# Side-chain replacements in a minibinder against a Paenibacillus S1 motif protein

The target was an S1 motif domain-containing protein from Paenibacillus, possibly a single domain of it.

Target sequence: MQYIKSLFEDEIYYFELDDQRVAYRQIVIAEGQSKVSIAPDFMLAEKEVDFEPDEQIGLIEFEIIWESAISSYRKQWDYYKQQYLPGDSVTGILRMFYPQGCLIQLNEHVYAIADTTTLPEQMNGQPIGVGLTVTGIVSGYDEQNLWVQLDQCTIHS

Starting binder sequence: GKKMRLRLRFDVDGREVEVTVEAENEIEMLEKLIEGFRSLISSGEYSIDIERLLEVAERLLEEERAKQ

Folding the sequences together gives this model.
Amino acid sequence: MQYIKSLFEDEIYYFELDDQRVAYRQIVIAEGQSKVSIAPDFMLAEKEVDFEPDEQIGLIEFEIIWESAISSYRKQWDYYKQQYLPGDSVTGILRMFYPQGCLIQLNEHVYAIADTTTLPEQMNGQPIGVGLTVTGIVSGYDEQNLWVQLDQCTIHS
Amino acid sequence: GKKMRLRLRFDVDGREVEVTVEAENEIEMLEKLIEGFRSLISSGEYSIDIERLLEVAERLLEEERAKQ
């Protein structure tokens, strides 16, 4: 992963990028307020990031800014995480596609991540898309993104 | 060599916190960040958010030392 910082239209952008400059995490700071790539903002660049000039930064700077930006959500996360234990069967709604996988809303406050490659490409002749019901098994937690991790996912209509 | 410099500004419990660190490498930078966060806690600036940042810095230091 590479990490960049860029000033654009009086906003400060922080990105975690892969080798193809696809954004995995994002922070935008404007007027002392931050928006992040996870709930509730879901603000993430949809295309390869091409801001020029940008400043290369390290993992340390990115992680500290990230944890600061999400600190208010971590208390809710610690609470809701305990309601979704490894081995539990859970059901939610597919809401969006991220580089990490499919984001599935389990309830008003909690999202899960499922590996897109484990889902069928089509269901009944239709592409897999937003709004479908997904059932999976809790396998762990992504503590960076505050997501429940799901395995063995199946899709319902 | 050029020294590494880190300047962070963020809000913790409705207050702006500024941390500036100059170090020769990532390990030294993390050690200074940890000392800074501990100092904020000791001075009565303690909050769950500062404790979380300290935990993050301690984890990153452990990971960085493991590369050696």

All structures and binding effects described here were computed, and none was measured.

## The binder's second helix and first strand

The first mutant, L53M, changed a leucine in the binder's second helix that lay against target E67. Predicted binding was reduced relative to the reference, meaning the best design so far, here the starting one. The binder shifted, bringing M53 onto target I64 while binder F37 lost touch with it. Binder R59 gained a salt bridge to target E67 but also approached the like-charged target R74. The longer, more flexible methionine may have held the helix less well than leucine.

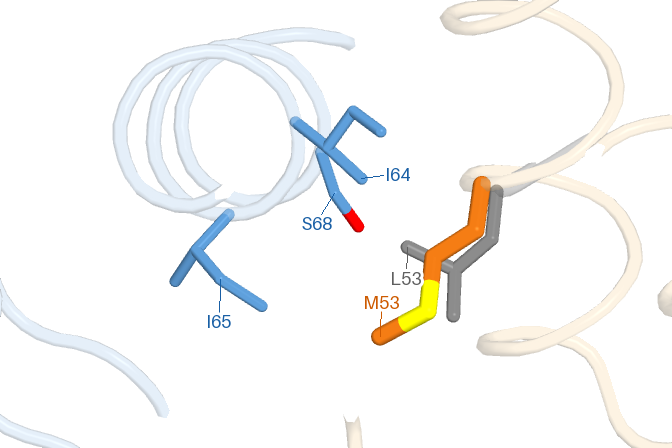
Binder replacement L53M near target I64, I65 and S68, with the old side chain in gray, the new one in orange and target residues in blue. Here and below, any dashes link polar atoms that lie close in one sampled model; the text follows the consensus of the predictions, so the two can differ.

E62A shortened a glutamate in the same helix that had no consistent contact with the target. Predicted binding was essentially unchanged, and the reference was kept. The alanine made no lasting contact either, and although binder L8 parted from target E61, position 62 appeared to matter little.

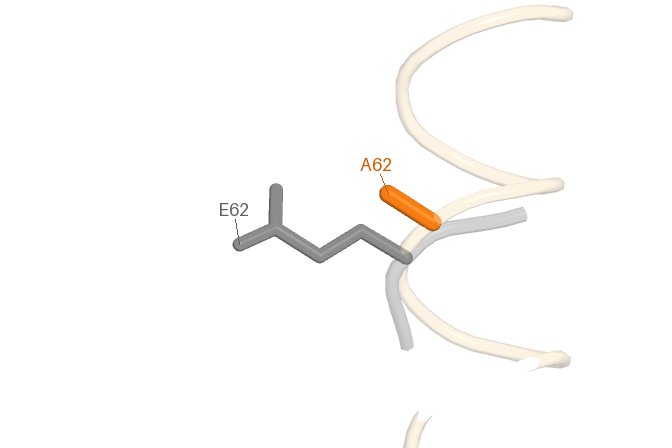
Binder replacement E62A, with no target residue near enough to be drawn.

In the first strand, F10Y added a hydroxyl to a binder ring that rested on target S68. The calculation disfavored this mutant and could not place it reliably on the target. With no trustworthy contacts to inspect, one possible explanation was that the hydroxyl lacked room or a hydrogen-bonding partner.

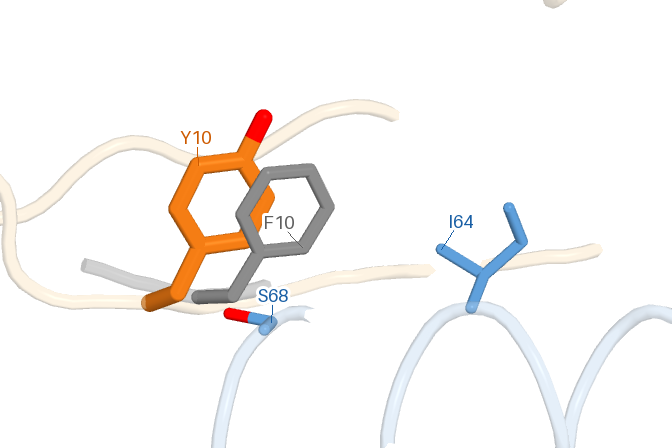
Binder replacement F10Y near target I64 and S68.

## The surface around target I60 and I64

M29D/D49E altered both binder helices. M29, in the first, grazed target I60, while D49, in the second, lay against target S71. Predicted affinity fell sharply, and no dependable binding arrangement emerged. A charged aspartate beside an isoleucine was a plausible cause, although the two replacements could not be judged separately.

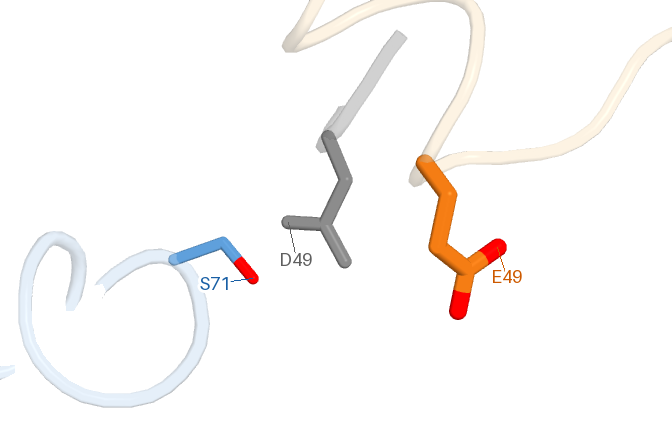
Binder replacement D49E near target S71.

L33A trimmed a leucine in the binder's first helix that only brushed target I60. The predicted effect was negative. The alanine had no stable contact, and the binder moved: its L6 left target E61 for I64 and I65, and its F37 lost target I64. Despite its marginal contact, the leucine probably supported the surrounding hydrophobic side chains.

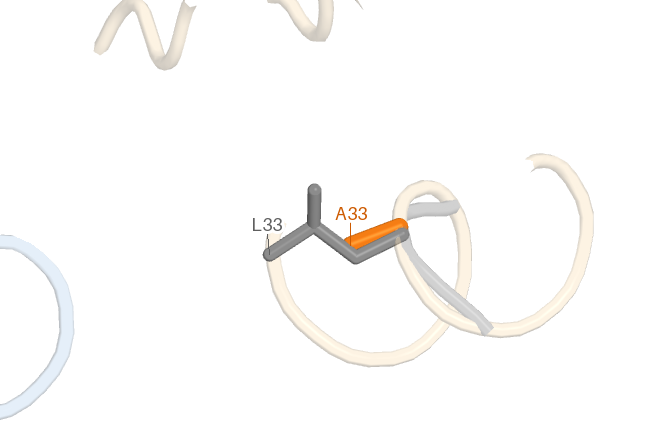
Binder replacement L33A, with no target residue close enough to be shown.

R52Y/L60E changed two residues of the second helix. Binder R52 had formed a salt bridge with target D78 while lying against the like-charged R74, and binder L60 had contacted target L59, I60 and E63. Predicted binding was reduced. In a shifted complex, Y52 hydrogen-bonded to target E63 and Q144, while E60 lay against target L59 and I60 and bonded to the I60 backbone. The new hydrogen bonds may not have compensated for losing the salt bridge and placing a charge on a nonpolar patch, but neither replacement was isolated.

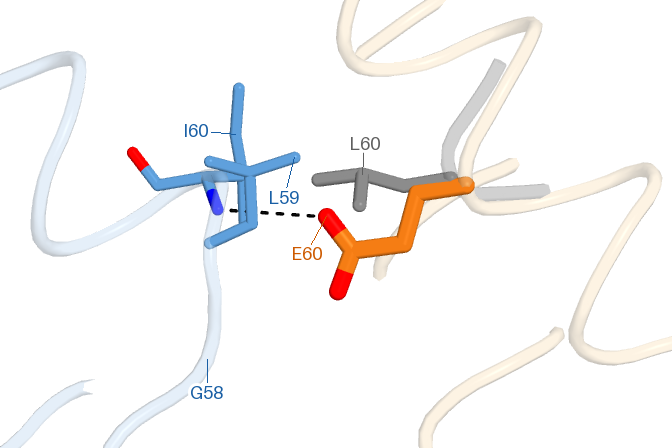
Binder replacement L60E near target G58, L59 and I60.

L30K introduced lysine into the first helix, where the binder's leucine had pressed against target I60. It was strongly disfavored by the calculation, which left the binder's position uncertain. Burying a charged amine against an isoleucine would cost it its water without providing a partner, a likely source of the penalty.

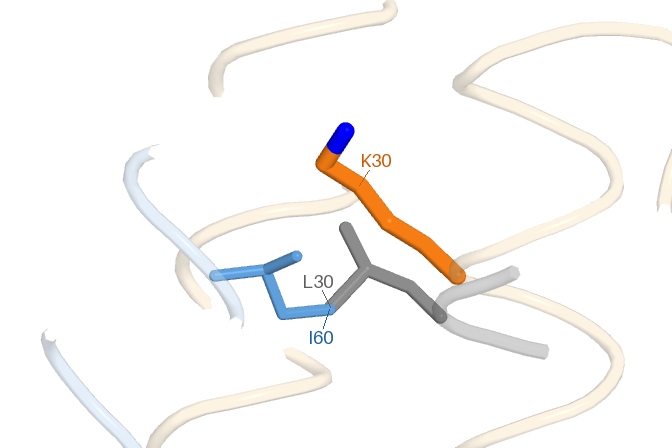
Binder replacement L30K beside target I60.

L60N put a small amide in place of the binder leucine that touched target L59, I60 and E63. Predicted affinity fell, and the complex was poorly defined. Together with the earlier mutant containing glutamate here, this suggested that strongly polar side chains covered this patch poorly.

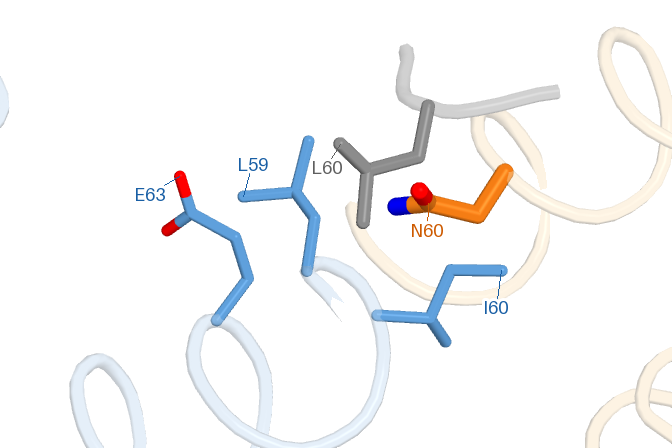
Binder replacement L60N near target L59, I60 and E63.

F37K exchanged the first-helix phenylalanine that sat on target I64 for lysine. The predicted effect was strongly negative, with no reliable placement of the binder. Lysine probably could not substitute for the broad nonpolar ring, either against the target or within the binder's own core.

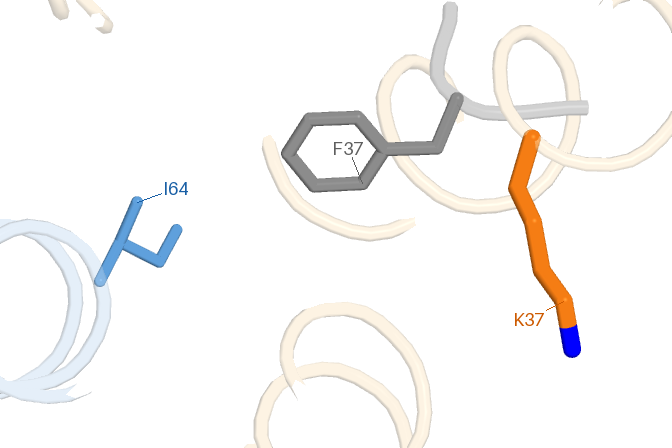
Binder replacement F37K beside target I64.

With L33Q, the binder leucine at the edge of target I60 became glutamine. This replacement was expected to reduce affinity greatly, and the calculation did not settle on a credible complex. Since glutamine preserved much of the bulk yet fared worse than alanine, the position appeared to need nonpolar character as well as volume.

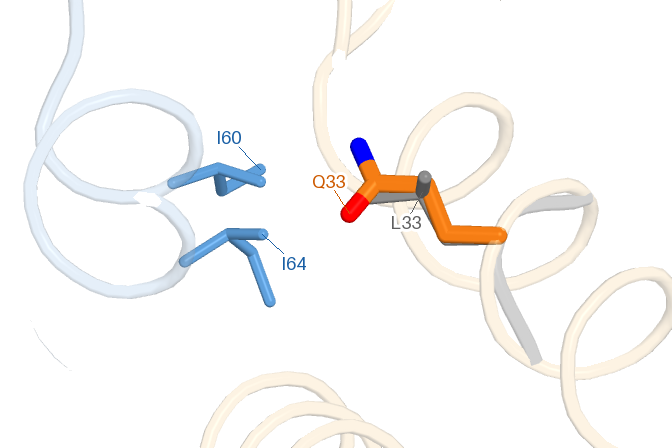
Binder replacement L33Q near target I60 and I64.

F37A removed the binder's aromatic ring from target I64 without adding a charge. Predicted binding was reduced, and the docking was again uncertain. The loss was smaller than with lysine, consistent with one cost for removing hydrophobic bulk and another for introducing a charge.

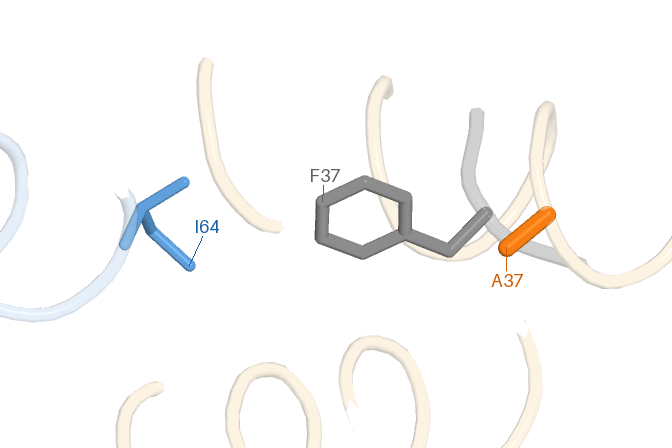
Binder replacement F37A beside target I64.

L6H placed histidine in the binder's first strand, where leucine had lain along target E61. The calculation disfavored it and yielded no convincing binding geometry. A glutamate offers nonpolar methylene groups as well as a charge, and leucine may have fitted against these better than a flat, polar ring.

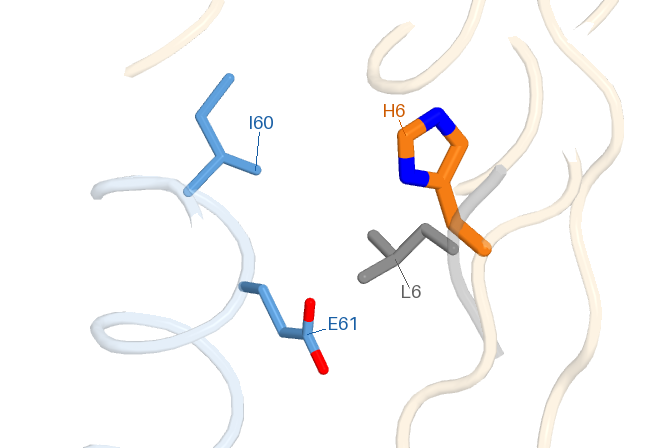
Binder replacement L6H near target I60 and E61.

L60Y substituted tyrosine for the second-helix leucine that contacted target L59, I60 and E63. Predicted binding was improved, and this mutant became the reference. The tyrosine lay against target I60 and E63, and the binder shifted so that its K2 formed a salt bridge with target E55 and its L6 reached target I64. Contacts of binder L8 with target E61 and binder F37 with target I64 were lost. Unlike asparagine or glutamate, tyrosine offered a broad hydrophobic face, which probably suited the patch, although the repositioning may also have contributed.

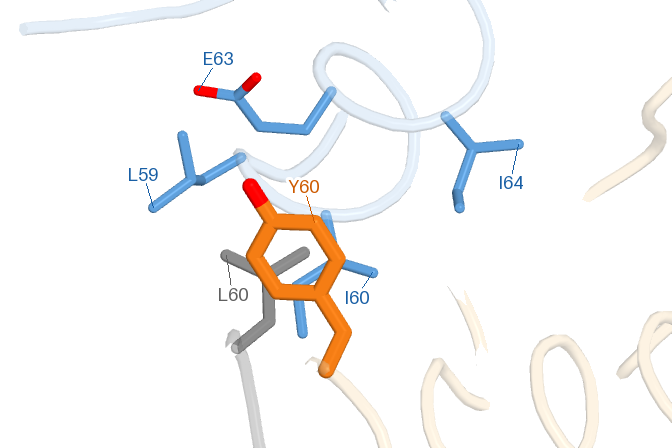
Binder replacement L60Y near target L59, I60, E63 and I64.

## Along the second helix

I48E/D49E was made on the L60Y reference, in which binder I48 had no persistent target contact and binder D49 lay against target S71 and hydrogen-bonded to it. Predicted affinity rose, and both replacements were carried forward. E48 formed a salt bridge with target K75, and E49 kept the S71 interactions while adding a hydrogen bond to target S68; binder L30 lost a contact with target I64. Long acidic side chains seemed to suit this polar, basic stretch, though the credit could not be divided. The result also pointed toward M29D as the likelier problem in M29D/D49E.

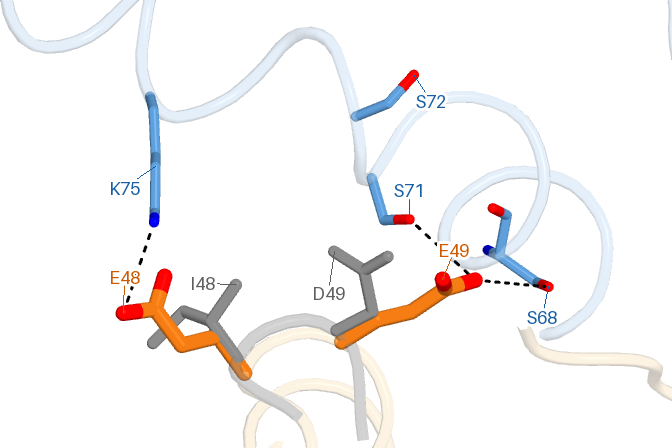
Binder replacements I48E and D49E near target S68, S71, S72 and K75.

L8S/V56M changed a strand leucine that now only skimmed target I64 and S68, together with a second-helix valine resting on target E67. Predicted binding was greatly reduced, and the binder could not be positioned with any certainty. Serine may have left a gap in the hydrophobic packing, or methionine may have crowded the interface; the pair did not distinguish these possibilities.

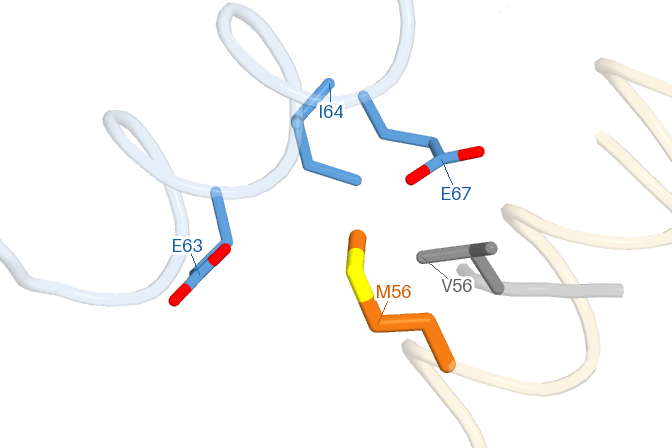
Binder replacement V56M near target E63, I64 and E67.

E48I/A57F restored isoleucine where the binder's glutamate paired with target K75, and enlarged a second-helix alanine that lightly touched target I64. The predicted effect was strongly negative, and no well-defined complex was obtained. Isoleucine could not form the salt bridge, but it had been tolerated in earlier references. Crowding by phenylalanine was therefore a plausible additional cause, although it was not tested alone.

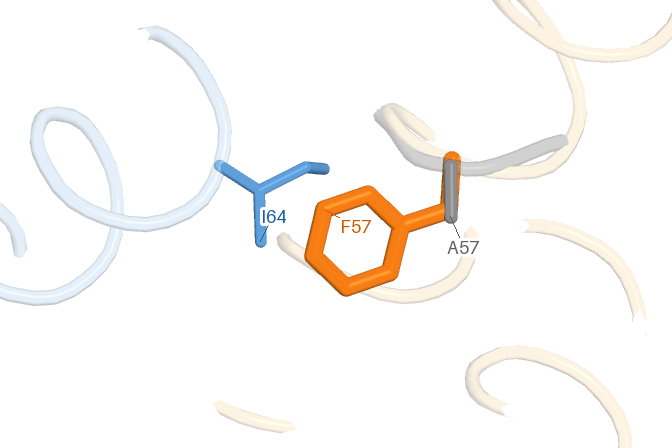
Binder replacement A57F beside target I64.

## The first strand

L8I moved the branch point of the binder side chain that skimmed target I64 and S68. Predicted affinity stayed about level, so the reference retained leucine. The isoleucine did settle against target I64, but the closer contact brought no clear predicted benefit. Either of these similarly sized hydrophobic residues appeared adequate.

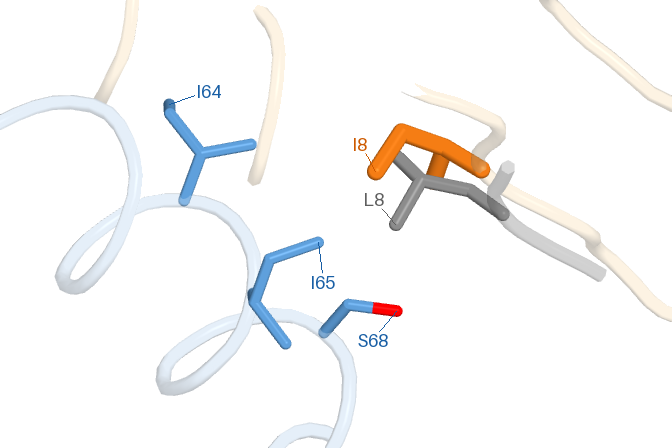
Binder replacement L8I near target I64, I65 and S68.

M4I replaced a methionine near the start of the binder's strand that made only glancing contact with target E61. It was expected to enhance affinity greatly and became the reference. The isoleucine rested against target E61, binder E26 gained contact with target G58, and binder L30 regained target I64, while binder E49 lost its hydrogen bond to target S68. Isoleucine is less flexible than methionine and favors strands, so it may have steadied this edge of the interface.

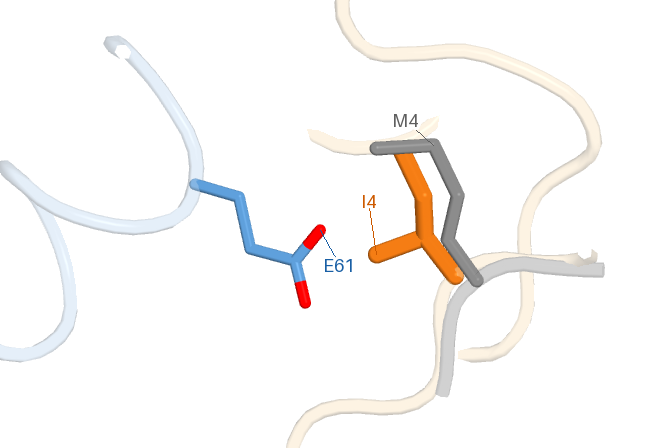
Binder replacement M4I beside target E61.

## The complete interface

The best design overall was M4I/I48E/D49E/L60Y. Its predicted binding was much improved over the start, and its interface was modelled with confidence.

Final binder sequence: GKKIRLRLRFDVDGREVEVTVEAENEIEMLEKLIEGFRSLISSGEYSEEIERLLEVAERYLEEERAKQ

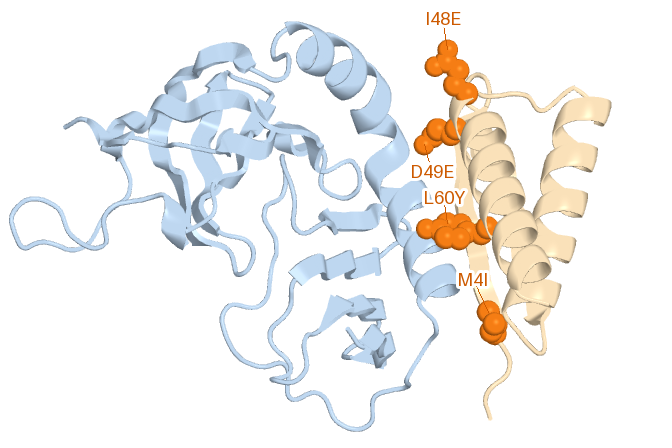
The final complex, with the target in pale blue, the binder in pale orange and side chains that differ from the start as orange spheres.

The predictions favored a hydrophobic surface over the target helix bearing I60, I64 and I65. Binder M29, L30 and Y60 covered target I60, binder L30 and L33 met target I64, and binder L6 met target I65. Aliphatic binder residues also lay along target glutamates, with I4 on E61 and L53 and V56 on E67. The clearest individual gains came from a branched hydrophobic residue at binder position 4 and an aromatic one at position 60. Phenylalanine remained the preferred residue among those tried at binder positions 10 and 37, although neither kept a steady target contact in the final complex.

Polar groups were favored at the margins. Binder E26 hydrogen-bonded to the backbone of target I60 and E61, and at the other end binder E48 and E49, introduced together, engaged target K75 and S71.

The calculations argued against charged or strongly polar replacements at binder positions 6, 30, 33, 37 and 60, against shrinking L33 or F37, and against methionine at position 53. Less certainly, because they came only in pairs, they cautioned against polar residues at binder positions 8 and 29, tyrosine at 52, and larger side chains at 56 and 57. Overall, they favored a closely fitted nonpolar center on target I60 and I64, with acidic side chains reaching toward target S71 and K75.